Designing a minibinder against a Paenibacillus TatD family protein

A proline sits at the start of a helix in the TatD DNase family protein from Paenibacillus sp. GP183, just after a loop bearing an arginine and a histidine. The site runs from there across a strand to the C-terminal helices. All structures and binding effects here are computed, and the predictions may be mistaken.

Target sequence: MQHASQMVAIGEVGLPYYRRQEAEEKGLVFELEPYLELLERFITMSASLHKPIVLHAVYEDADLVCDLLERHRVKQAHFHWFKGSKKTIQRMISKGYHISITPDVLYEADIRQLAAQYPIELLMVETDGPWPFDGPFEGIRTHPGMIINVIKEIAKIKHISEQEAATALMYNTGQFYRLDIQ

Starting binder, 71 residues: MTLTEKQEVLERITGGNLEVRESDSGFVFVVDLDAAGLTKDEFYERVDLEDFGSVIVFYDPKKNRFIFIFL

Folding the sequences together gives this model.
Amino acid sequence: MQHASQMVAIGEVGLPYYRRQEAEEKGLVFELEPYLELLERFITMSASLHKPIVLHAVYEDADLVCDLLERHRVKQAHFHWFKGSKKTIQRMISKGYHISITPDVLYEADIRQLAAQYPIELLMVETDGPWPFDGPFEGIRTHPGMIINVIKEIAKIKHISEQEAATALMYNTGQFYRLDIQ
Amino acid sequence: MTLTEKQEVLERITGGNLEVRESDSGFVFVVDLDAAGLTKDEFYERVDLEDFGSVIVFYDPKKNRFIFIFL
Repeated sequence: MQHASQMVAIGEVGLPYYRRQEAEEKGLVFELEPYLELLERFITMSASLHKPIVLHAVYEDADLVCDLLERHRVKQAHFHWFKGSKKTIQRMISKGYHISITPDVLYEADIRQLAAQYPIELLMVETDGPWPFDGPFEGIRTHPGMIINVIKEIAKIKHISEQEAATALMYNTGQFYRLDIQ
Repeated sequence: MTLTEKQEVLERITGGNLEVRESDSGFVFVVDLDAAGLTKDEFYERVDLEDFGSVIVFYDPKKNRFIFIFL
């Protein structure tokens, strides 16, 4: 049994939406194909190894990723720090893809709306240690206690108790990654 | 930082009171604050999430414990 090198999931891999948007706003052609080729290799690996995949894709890039996931019949997909249109959200929900919510849910209206729309059984929570969050966290070093704030906010949005939210989120993660969290 | 290095950080912070759940699917790290003799403030001060990168973190208020999964 290997301890130090064991991986929970394939990834994080994805598409550079904001870099592409910036290039296109300047009238430049952005070469997306190399990113798609690399992403498809990781999606194929996820399928062959039966390991979940962690993805970075927002807005219309998420639809491109969904195309690849469906082509290769990968269902265990976790979209890290996702945002997108109602149409894209509904497509992802229908495929049972998971998303994670970060501390930005406390101050980003789009993320609050996403959390409200997405079924709680497909939600996870996470932090990104290097990232400085804003709003109530402005000037505060990112720390694990911020996840308590995220869970409280999800509970408010879903009209459930904080304990119910924490229990559901732990269950979702354990089921998705096949880990004993409880 | 490697998974082993992240585990060593948590072992140091908890004074060796880290629970590690190993499986074929990966690892779950459980920090029981009561067992480690830590308050939340002491734990937050000692842990630096910038070192961990992207991490799934839970807090279980019934057992006063944090749960870490490194992606």

The binder's third strand pairs with the target backbone at T127, its second helix covers target P144, and its F58 and I69 lie among the target's hydrophobic C-terminal residues. Each mutant is built on and compared with the reference, the best design so far. Edited residues are always the binder's, and the partners they touch are the target's.

Mutant 1 combines F27S, Y44N, V57K and L71W. In the reference, strand residue F27 grazes L179, helical Y44 covers H143, P144 and G145, strand residue V57 meets I147, and terminal L71 rests on Y177. The mutant is predicted to bind much more weakly. The pose shifts, with S27 against V8 and W71 reaching toward H78, H80 and E126. N44 has no lasting partner and K57 only brushes P144 and I147. A charge beside that nonpolar patch may be costly, though no edit is isolated.

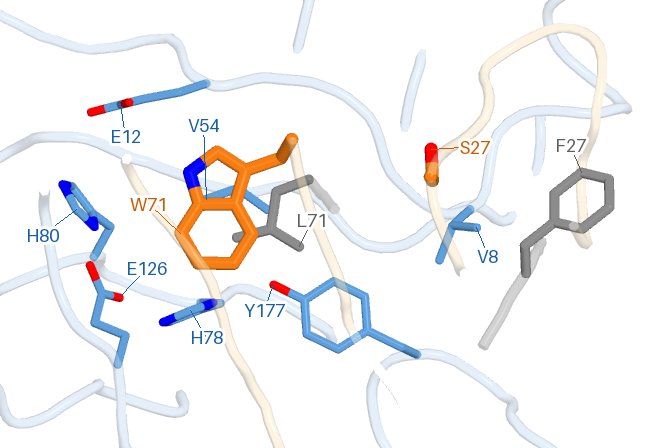
L71W and F27S, with old side chains in gray, new ones in orange, and target residues including V8, H80 and Y177 in blue. Throughout, dashed lines are the polar contacts of just the one model drawn; only those that persist from model to model count as bonds in the text.

Mutant 2 alters the third strand with I56K, V57W and Y59I. I56 lies against T173 and Y177, V57 against I147, and Y59 against I148. Binding is predicted to be far weaker. The complex cannot be placed reliably, so there are no new contacts to read. Added charge and bulk may prevent the strands from pairing.

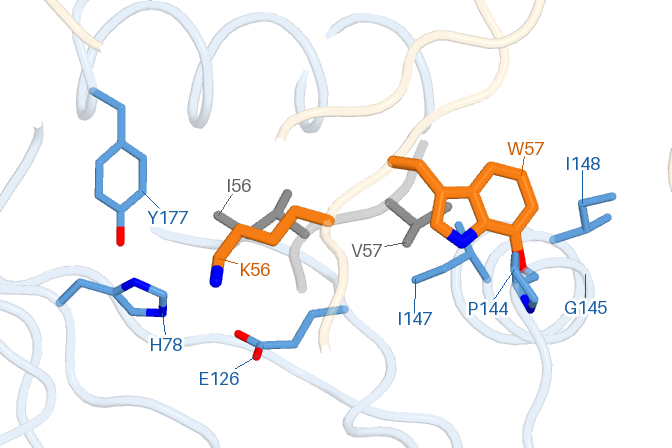
V57W and I56K with target H78, E126, I147 and Y177.

Mutant 3 is F70I, at a fourth-strand residue that only skims V8. It is predicted to bind more weakly. I70 makes no persistent target contact, and target T173 trades binder I56 for I69. These small changes do not explain the loss; the ring may support the binder's own fold.

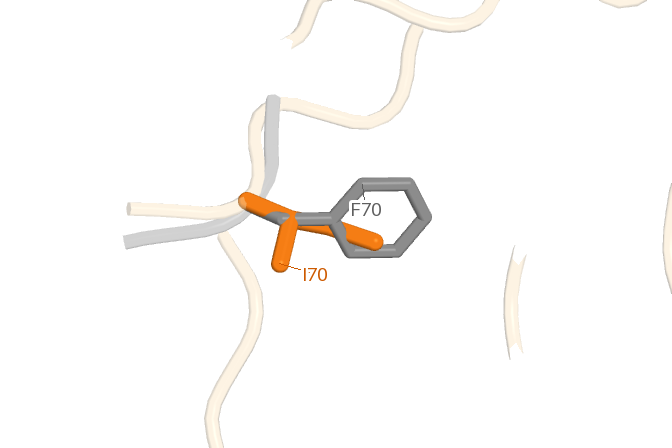
F70I, with no target residue near enough to be drawn.

Mutant 4 carries S25F, Y44S and V57G. Loop residue S25 touches R178 and hydrogen-bonds to its backbone, Y44 covers H143 through G145, and V57 meets I147. This mutant is predicted to bind more tightly and becomes the reference, with all three edits. F25 nestles among target I10, K51, P52 and Y177, S44 hydrogen-bonds to the backbone of G145, and G57 forms a backbone hydrogen bond with V125. Removing the valine side chain plausibly lets the strands pair further while the new ring buries nonpolar surface, but the credit cannot be divided.

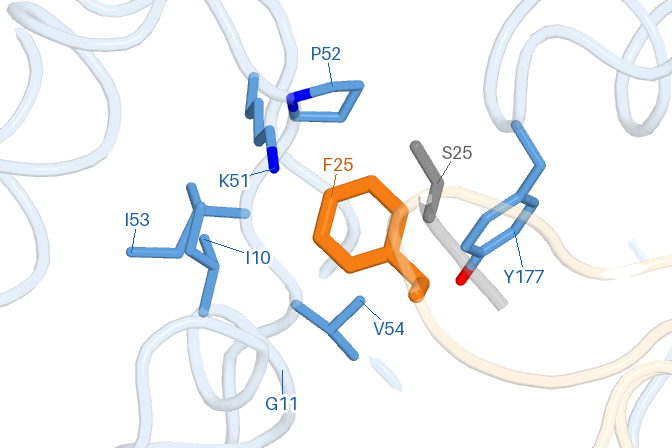
S25F with target I10, K51, P52 and Y177, the old binder overlaid on the new pose.

Mutant 5 introduces F25Y, S44V and P61E. F25 holds its contacts from I10 to Y177, S44 bonds to G145, and loop residue P61 rests on A166. The prediction is for much weaker binding. In a shifted pose, Y25 keeps only Y177, V44 loses the hydrogen bond, and E61 hardly reaches Q163. Binder D48 also loses its salt bridge to R141. The added hydroxyl at 25 or the branching at 44 may fit poorly.

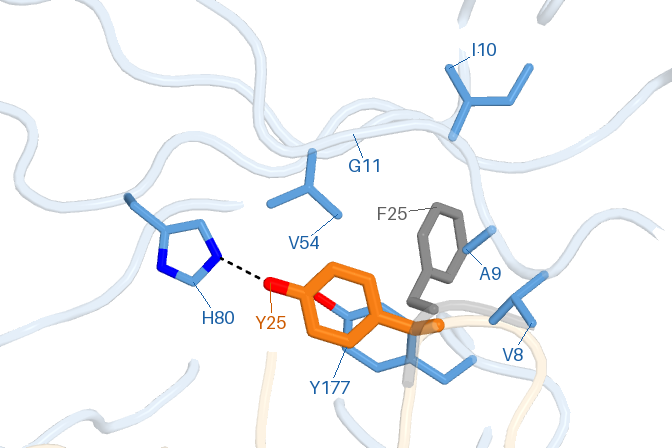
F25Y with target V8, I10, V54 and Y177.

Mutant 6 has F25H, S44I and I69V, changing the ring beside I10, the serine bonded to G145, and a fourth-strand residue touching Y177 and L179. It is predicted to bind far more weakly. H25 lies by Y177 and R178, away from I10. I44 touches G145 and I148 without a hydrogen bond, and V69 exchanges Y177 for T173. As in mutant 5, a more polar ring comes with a branched residue at 44, so either could be responsible.

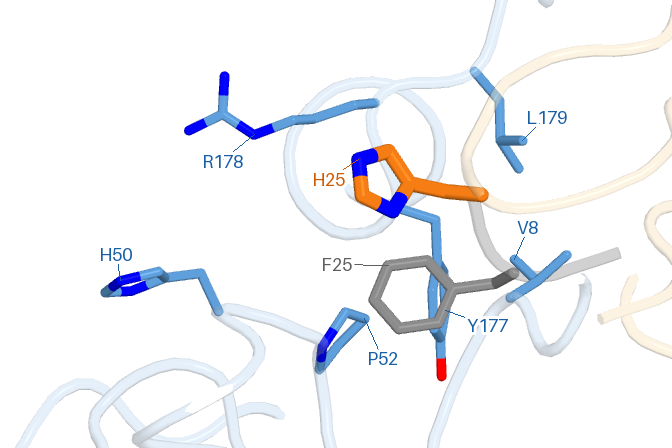
F25H with target P52, Y177 and R178, the old binder overlaid on the new pose.

Mutant 7 brings together F43N, G53F and S54A. Helical F43 touches P144, loop residue G53 shares a backbone hydrogen bond with G129, and S54 sits loosely by E126, T127 and D128. Much weaker binding is predicted, and no dependable pose emerges. A ring at 53 may obstruct the entry to the paired strand, while losing F43 could loosen the binder's core.

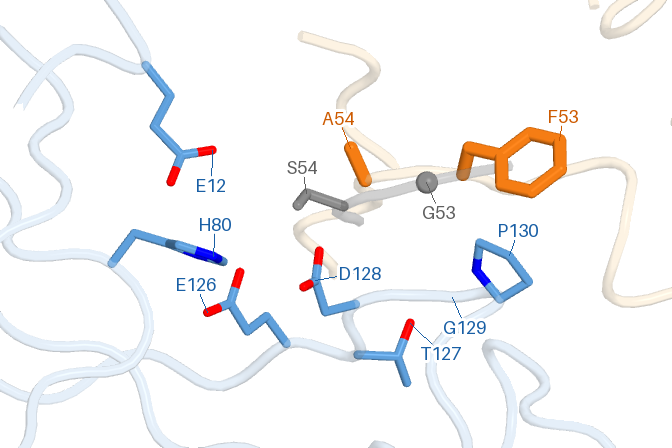
S54A and G53F with target E126, T127, D128 and G129.

Mutant 8 is D60V, at the end of the third strand, where the aspartate touches M170. This edit alone is predicted to make binding far weaker. V60 still touches M170, and the salt bridge from binder E50 to target R141 disappears some distance away. The local contacts offer no explanation. Aspartate often stabilizes turns, and may do so here.

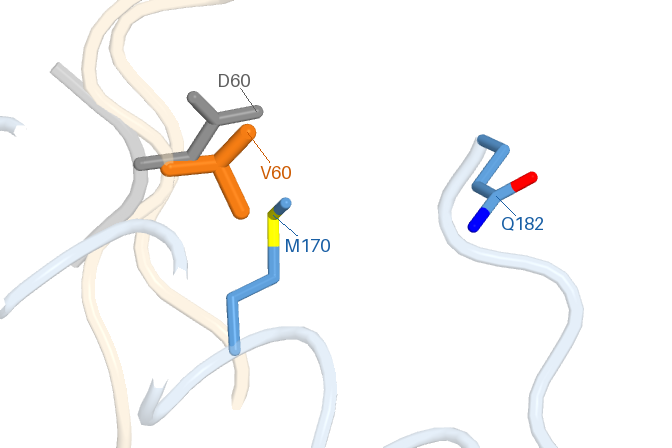
D60V with target M170 and Q182.

Mutant 9, F68I, replaces a fourth-strand ring that spans P144 and I147. The result is predicted to bind more weakly. I68 reaches only P144, and the binder's helix resettles, gaining contact with H143 but losing the bond from S44 to G145. The shorter, branched side chain probably fills this hydrophobic space less well.

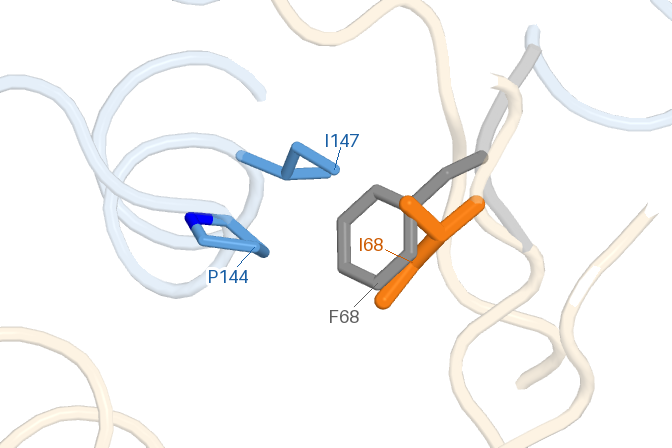
F68I with target P144 and I147.

Mutant 10 combines R46K, D48S, Y59F and L71N. Helical R46 has no regular partner, D48 forms a salt bridge with R141, Y59 lies on I148, and L71 on Y177. Tighter binding is predicted, and the four edits pass into the reference. K46 and N71 stay clear of the target, S48 moves against H143, and F59 keeps I148. Binder V47 gains H143, F52 gains P144, and V55 adds a hydrogen bond to T127, although S44 loses its bond to G145. Closer seating at the target's loop may outweigh the lost salt bridge, but no one edit can claim the gain.

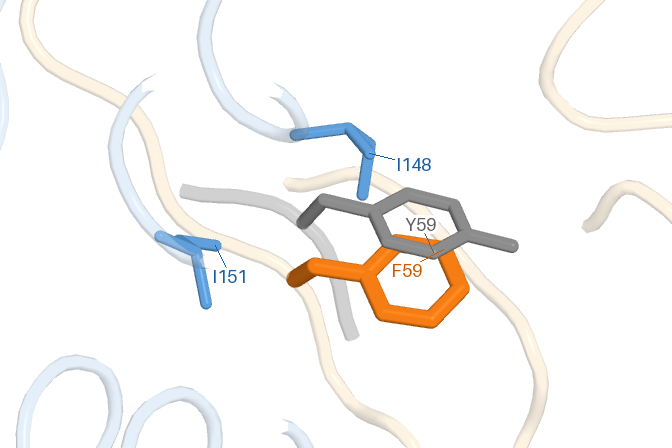
Y59F with target I148 and I151.

Mutant 11 carries G57I, D60T, K63R and I69Q. G57 pairs with V125, D60 touches M170, loop residue K63 hydrogen-bonds to the backbone of Q182, and I69 meets Y177 and L179. It is predicted to bind much more weakly. I57 contacts I147 but gives up the backbone bond, and R63 merely grazes Q182, while T60 and Q69 keep the old partners. A side chain at 57 likely holds the strands apart, and losing D60 may add to the cost.

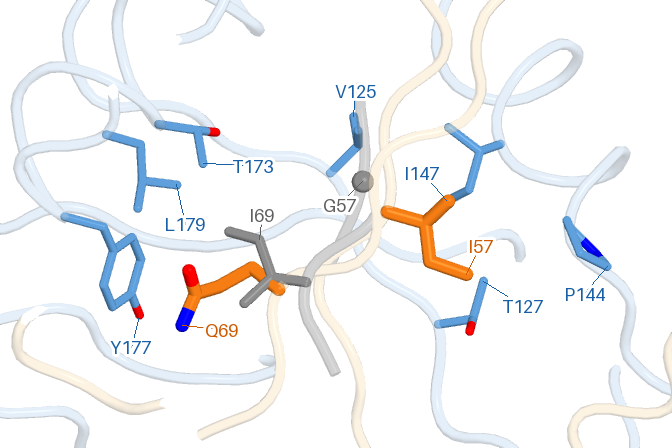
I69Q and G57I with target V125, I147, Y177 and L179.

In mutant 12 the edits are S44D, S48N and R65Q. S44 now only skirts H143, G145 and M146, S48 rests on H143, and fourth-strand R65 hydrogen-bonds to the backbone of Q182. Predicted binding is far weaker. D44 presses against H143 and G145, N48 turns to R141, and Q65 lets go of the target. Binder V47 and F52 lose H143 and P144, respectively, suggesting that the larger residues unseat the helix, though the lost Q182 bond may also matter.

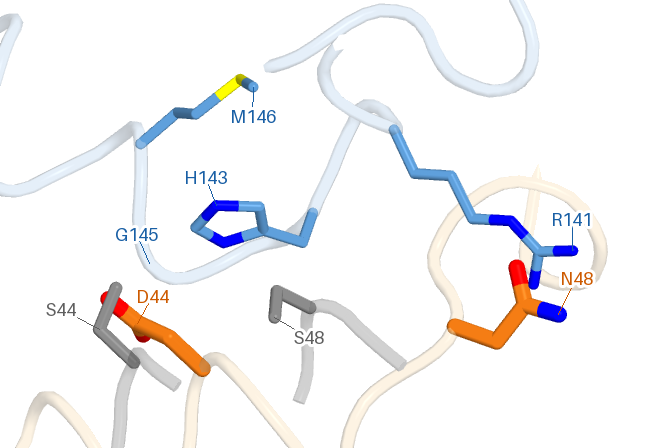
S44D and S48N with target R141, H143 and G145.

Mutant 13 has G53V, F58Y and D60E. G53 lightly touches T127, third-strand F58 sits among M170, T173, L179 and I181, and D60 adjoins M170. This combination is predicted to bind far more weakly. V53 gains contacts with T127, G129 and T142, and E60 keeps M170, but Y58 loses L179 and I181. A hydroxyl may suit that greasy pocket poorly, although replacing D60 could be enough by itself.

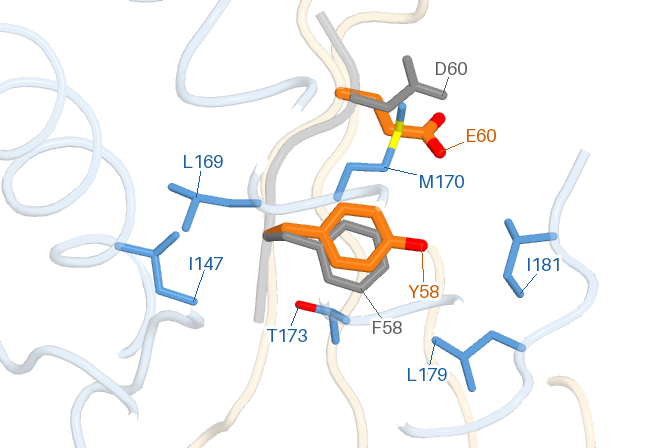
F58Y and D60E with target M170, T173, L179 and I181.

Mutant 14 makes the edits F58M, F59W, P61L and I69Q. F58 occupies the M170 pocket, F59 covers I148, P61 touches Q163 and A166, and I69 meets Y177 and L179. It is predicted to bind about as tightly as the reference, which is kept. M58 retains most of the pocket, W59 extends to I151 and K152, L61 meets E162 and Q163, and Q69 loosens its hold. Gains and losses may cancel. Tolerance of I69Q here points to the other edits in mutant 11.

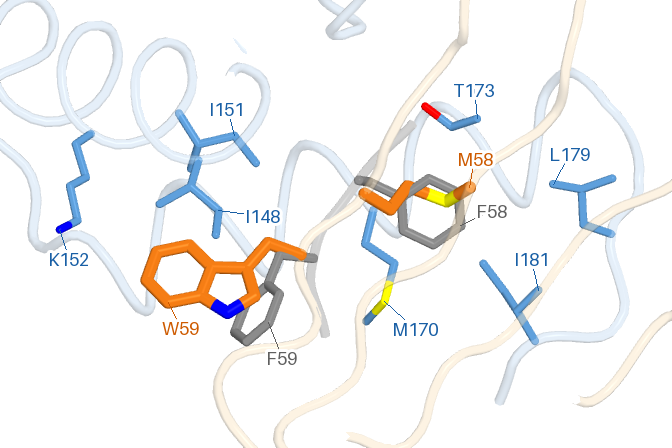
F58M and F59W with target I148, I151, M170 and I181.

Mutant 15 combines F52L, D60G and R65Y. Loop residue F52 rests on P144, D60 on M170, and R65 bonds to Q182. Binding is predicted to be much weaker. L52 still reaches P144, but G60 and Y65 leave the target, and binder P61 loses Q163 and A166. The turn after the third strand may have lost its support.

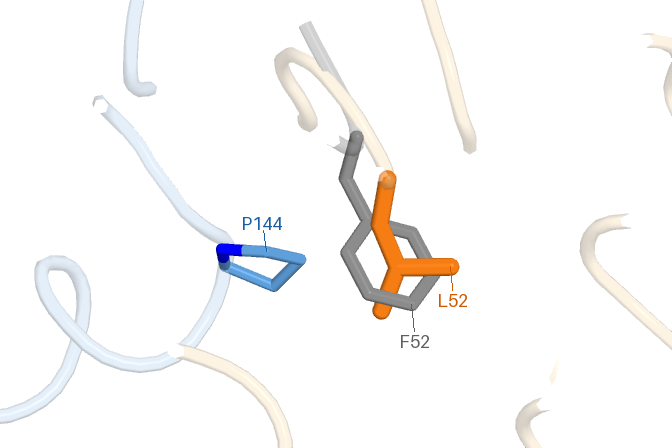
F52L with target P144.

Mutant 16 is P61M, in that turn, where the proline touches Q163 and A166. Predicted binding is essentially unchanged, and the edit is not retained. M61 keeps both partners and adds E162. Extra contact at this probably exposed rim seems to be worth little.

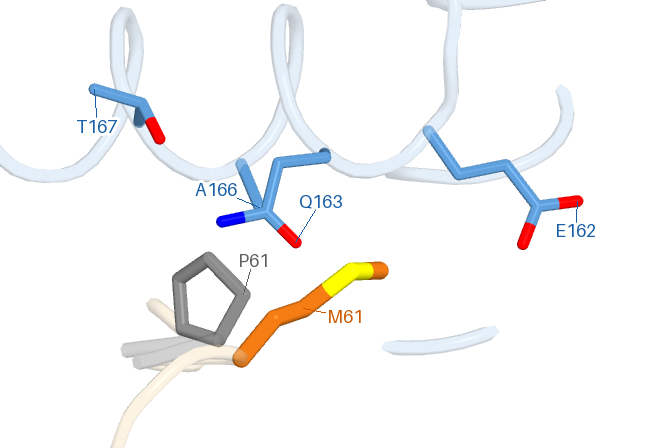
P61M with target E162, Q163 and A166.

Mutant 17 introduces G53N, F59Q and R65M, at residues that respectively brush T127, cover I148 and bond to Q182. It is predicted to bind much more weakly. N53 makes only glancing contacts, Q59 abandons I148, and M65 has no stable partner. Losing nonpolar cover on I148 is a plausible cause, as are the lost Q182 bond and the lost flexibility of glycine.

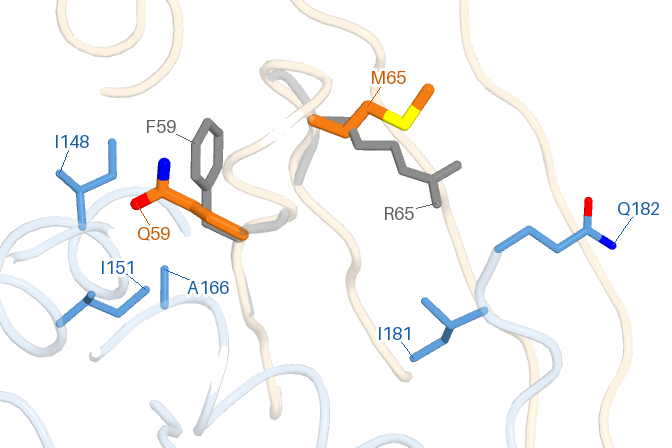
F59Q and R65M with target I148, I151 and Q182.

Mutant 18 is E50Y, at a loop residue now only in slight contact with R141. The mutant is predicted to bind more tightly and becomes the reference. Y50 just brushes R141 and T142, while the backbone of binder S48 gains a hydrogen bond to R141. The ring's own contacts hardly explain the gain, which may come from better positioning of the loop.

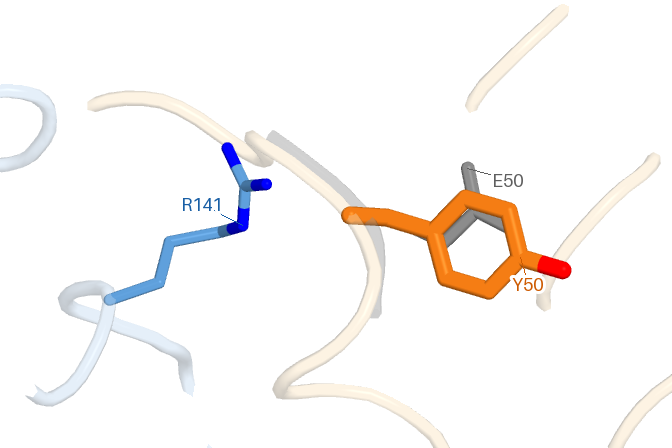
E50Y with target R141.

Mutant 18 is the best design overall, carrying S25F, Y44S, R46K, D48S, E50Y, V57G, Y59F and L71N. It is predicted to bind far more tightly than the starting binder, with a confidently modelled interface.

Final binder: MTLTEKQEVLERITGGNLEVRESDFGFVFVVDLDAAGLTKDEFSEKVSLYDFGSVIGFFDPKKNRFIFIFN

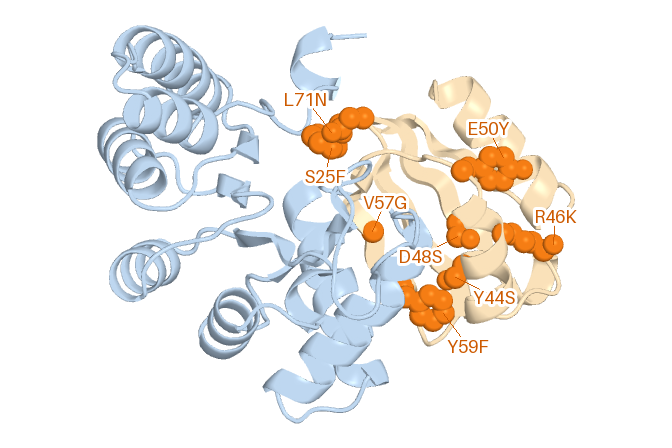
The final complex, with the target in pale blue, the binder in pale orange, and side chains that differ from the start as orange spheres.

The predictions favor a binder strand whose backbone pairs with target V125, T127 and G129, with glycine at binder positions 53 and 57 and S54 hydrogen-bonding to target E126. Hydrophobic side chains flank this pairing. Binder F52 and F68 cover target P144, F59 and F66 cover I148, F58 fills the pocket at M170, and F25 lies against A9 and Y177. Methionine at 58 and tryptophan at 59 appear acceptable together, and position 61 tolerates methionine. Near target R141 and H143, the predictions favor small serines at binder 44 and 48 and tyrosine at 50, with no evident need for a salt bridge from 48.

The clearest things to avoid, each predicted to weaken binding alone, are valine in place of binder D60 and isoleucine in place of F68 or F70. Every other replacement of D60 also accompanies a predicted loss. Evidence from combined edits further argues against side chains at 53 or 57, polar groups at 25 and 58, glutamine at 59, anything larger than serine at 44, and giving up the bond from binder R65 to target Q182.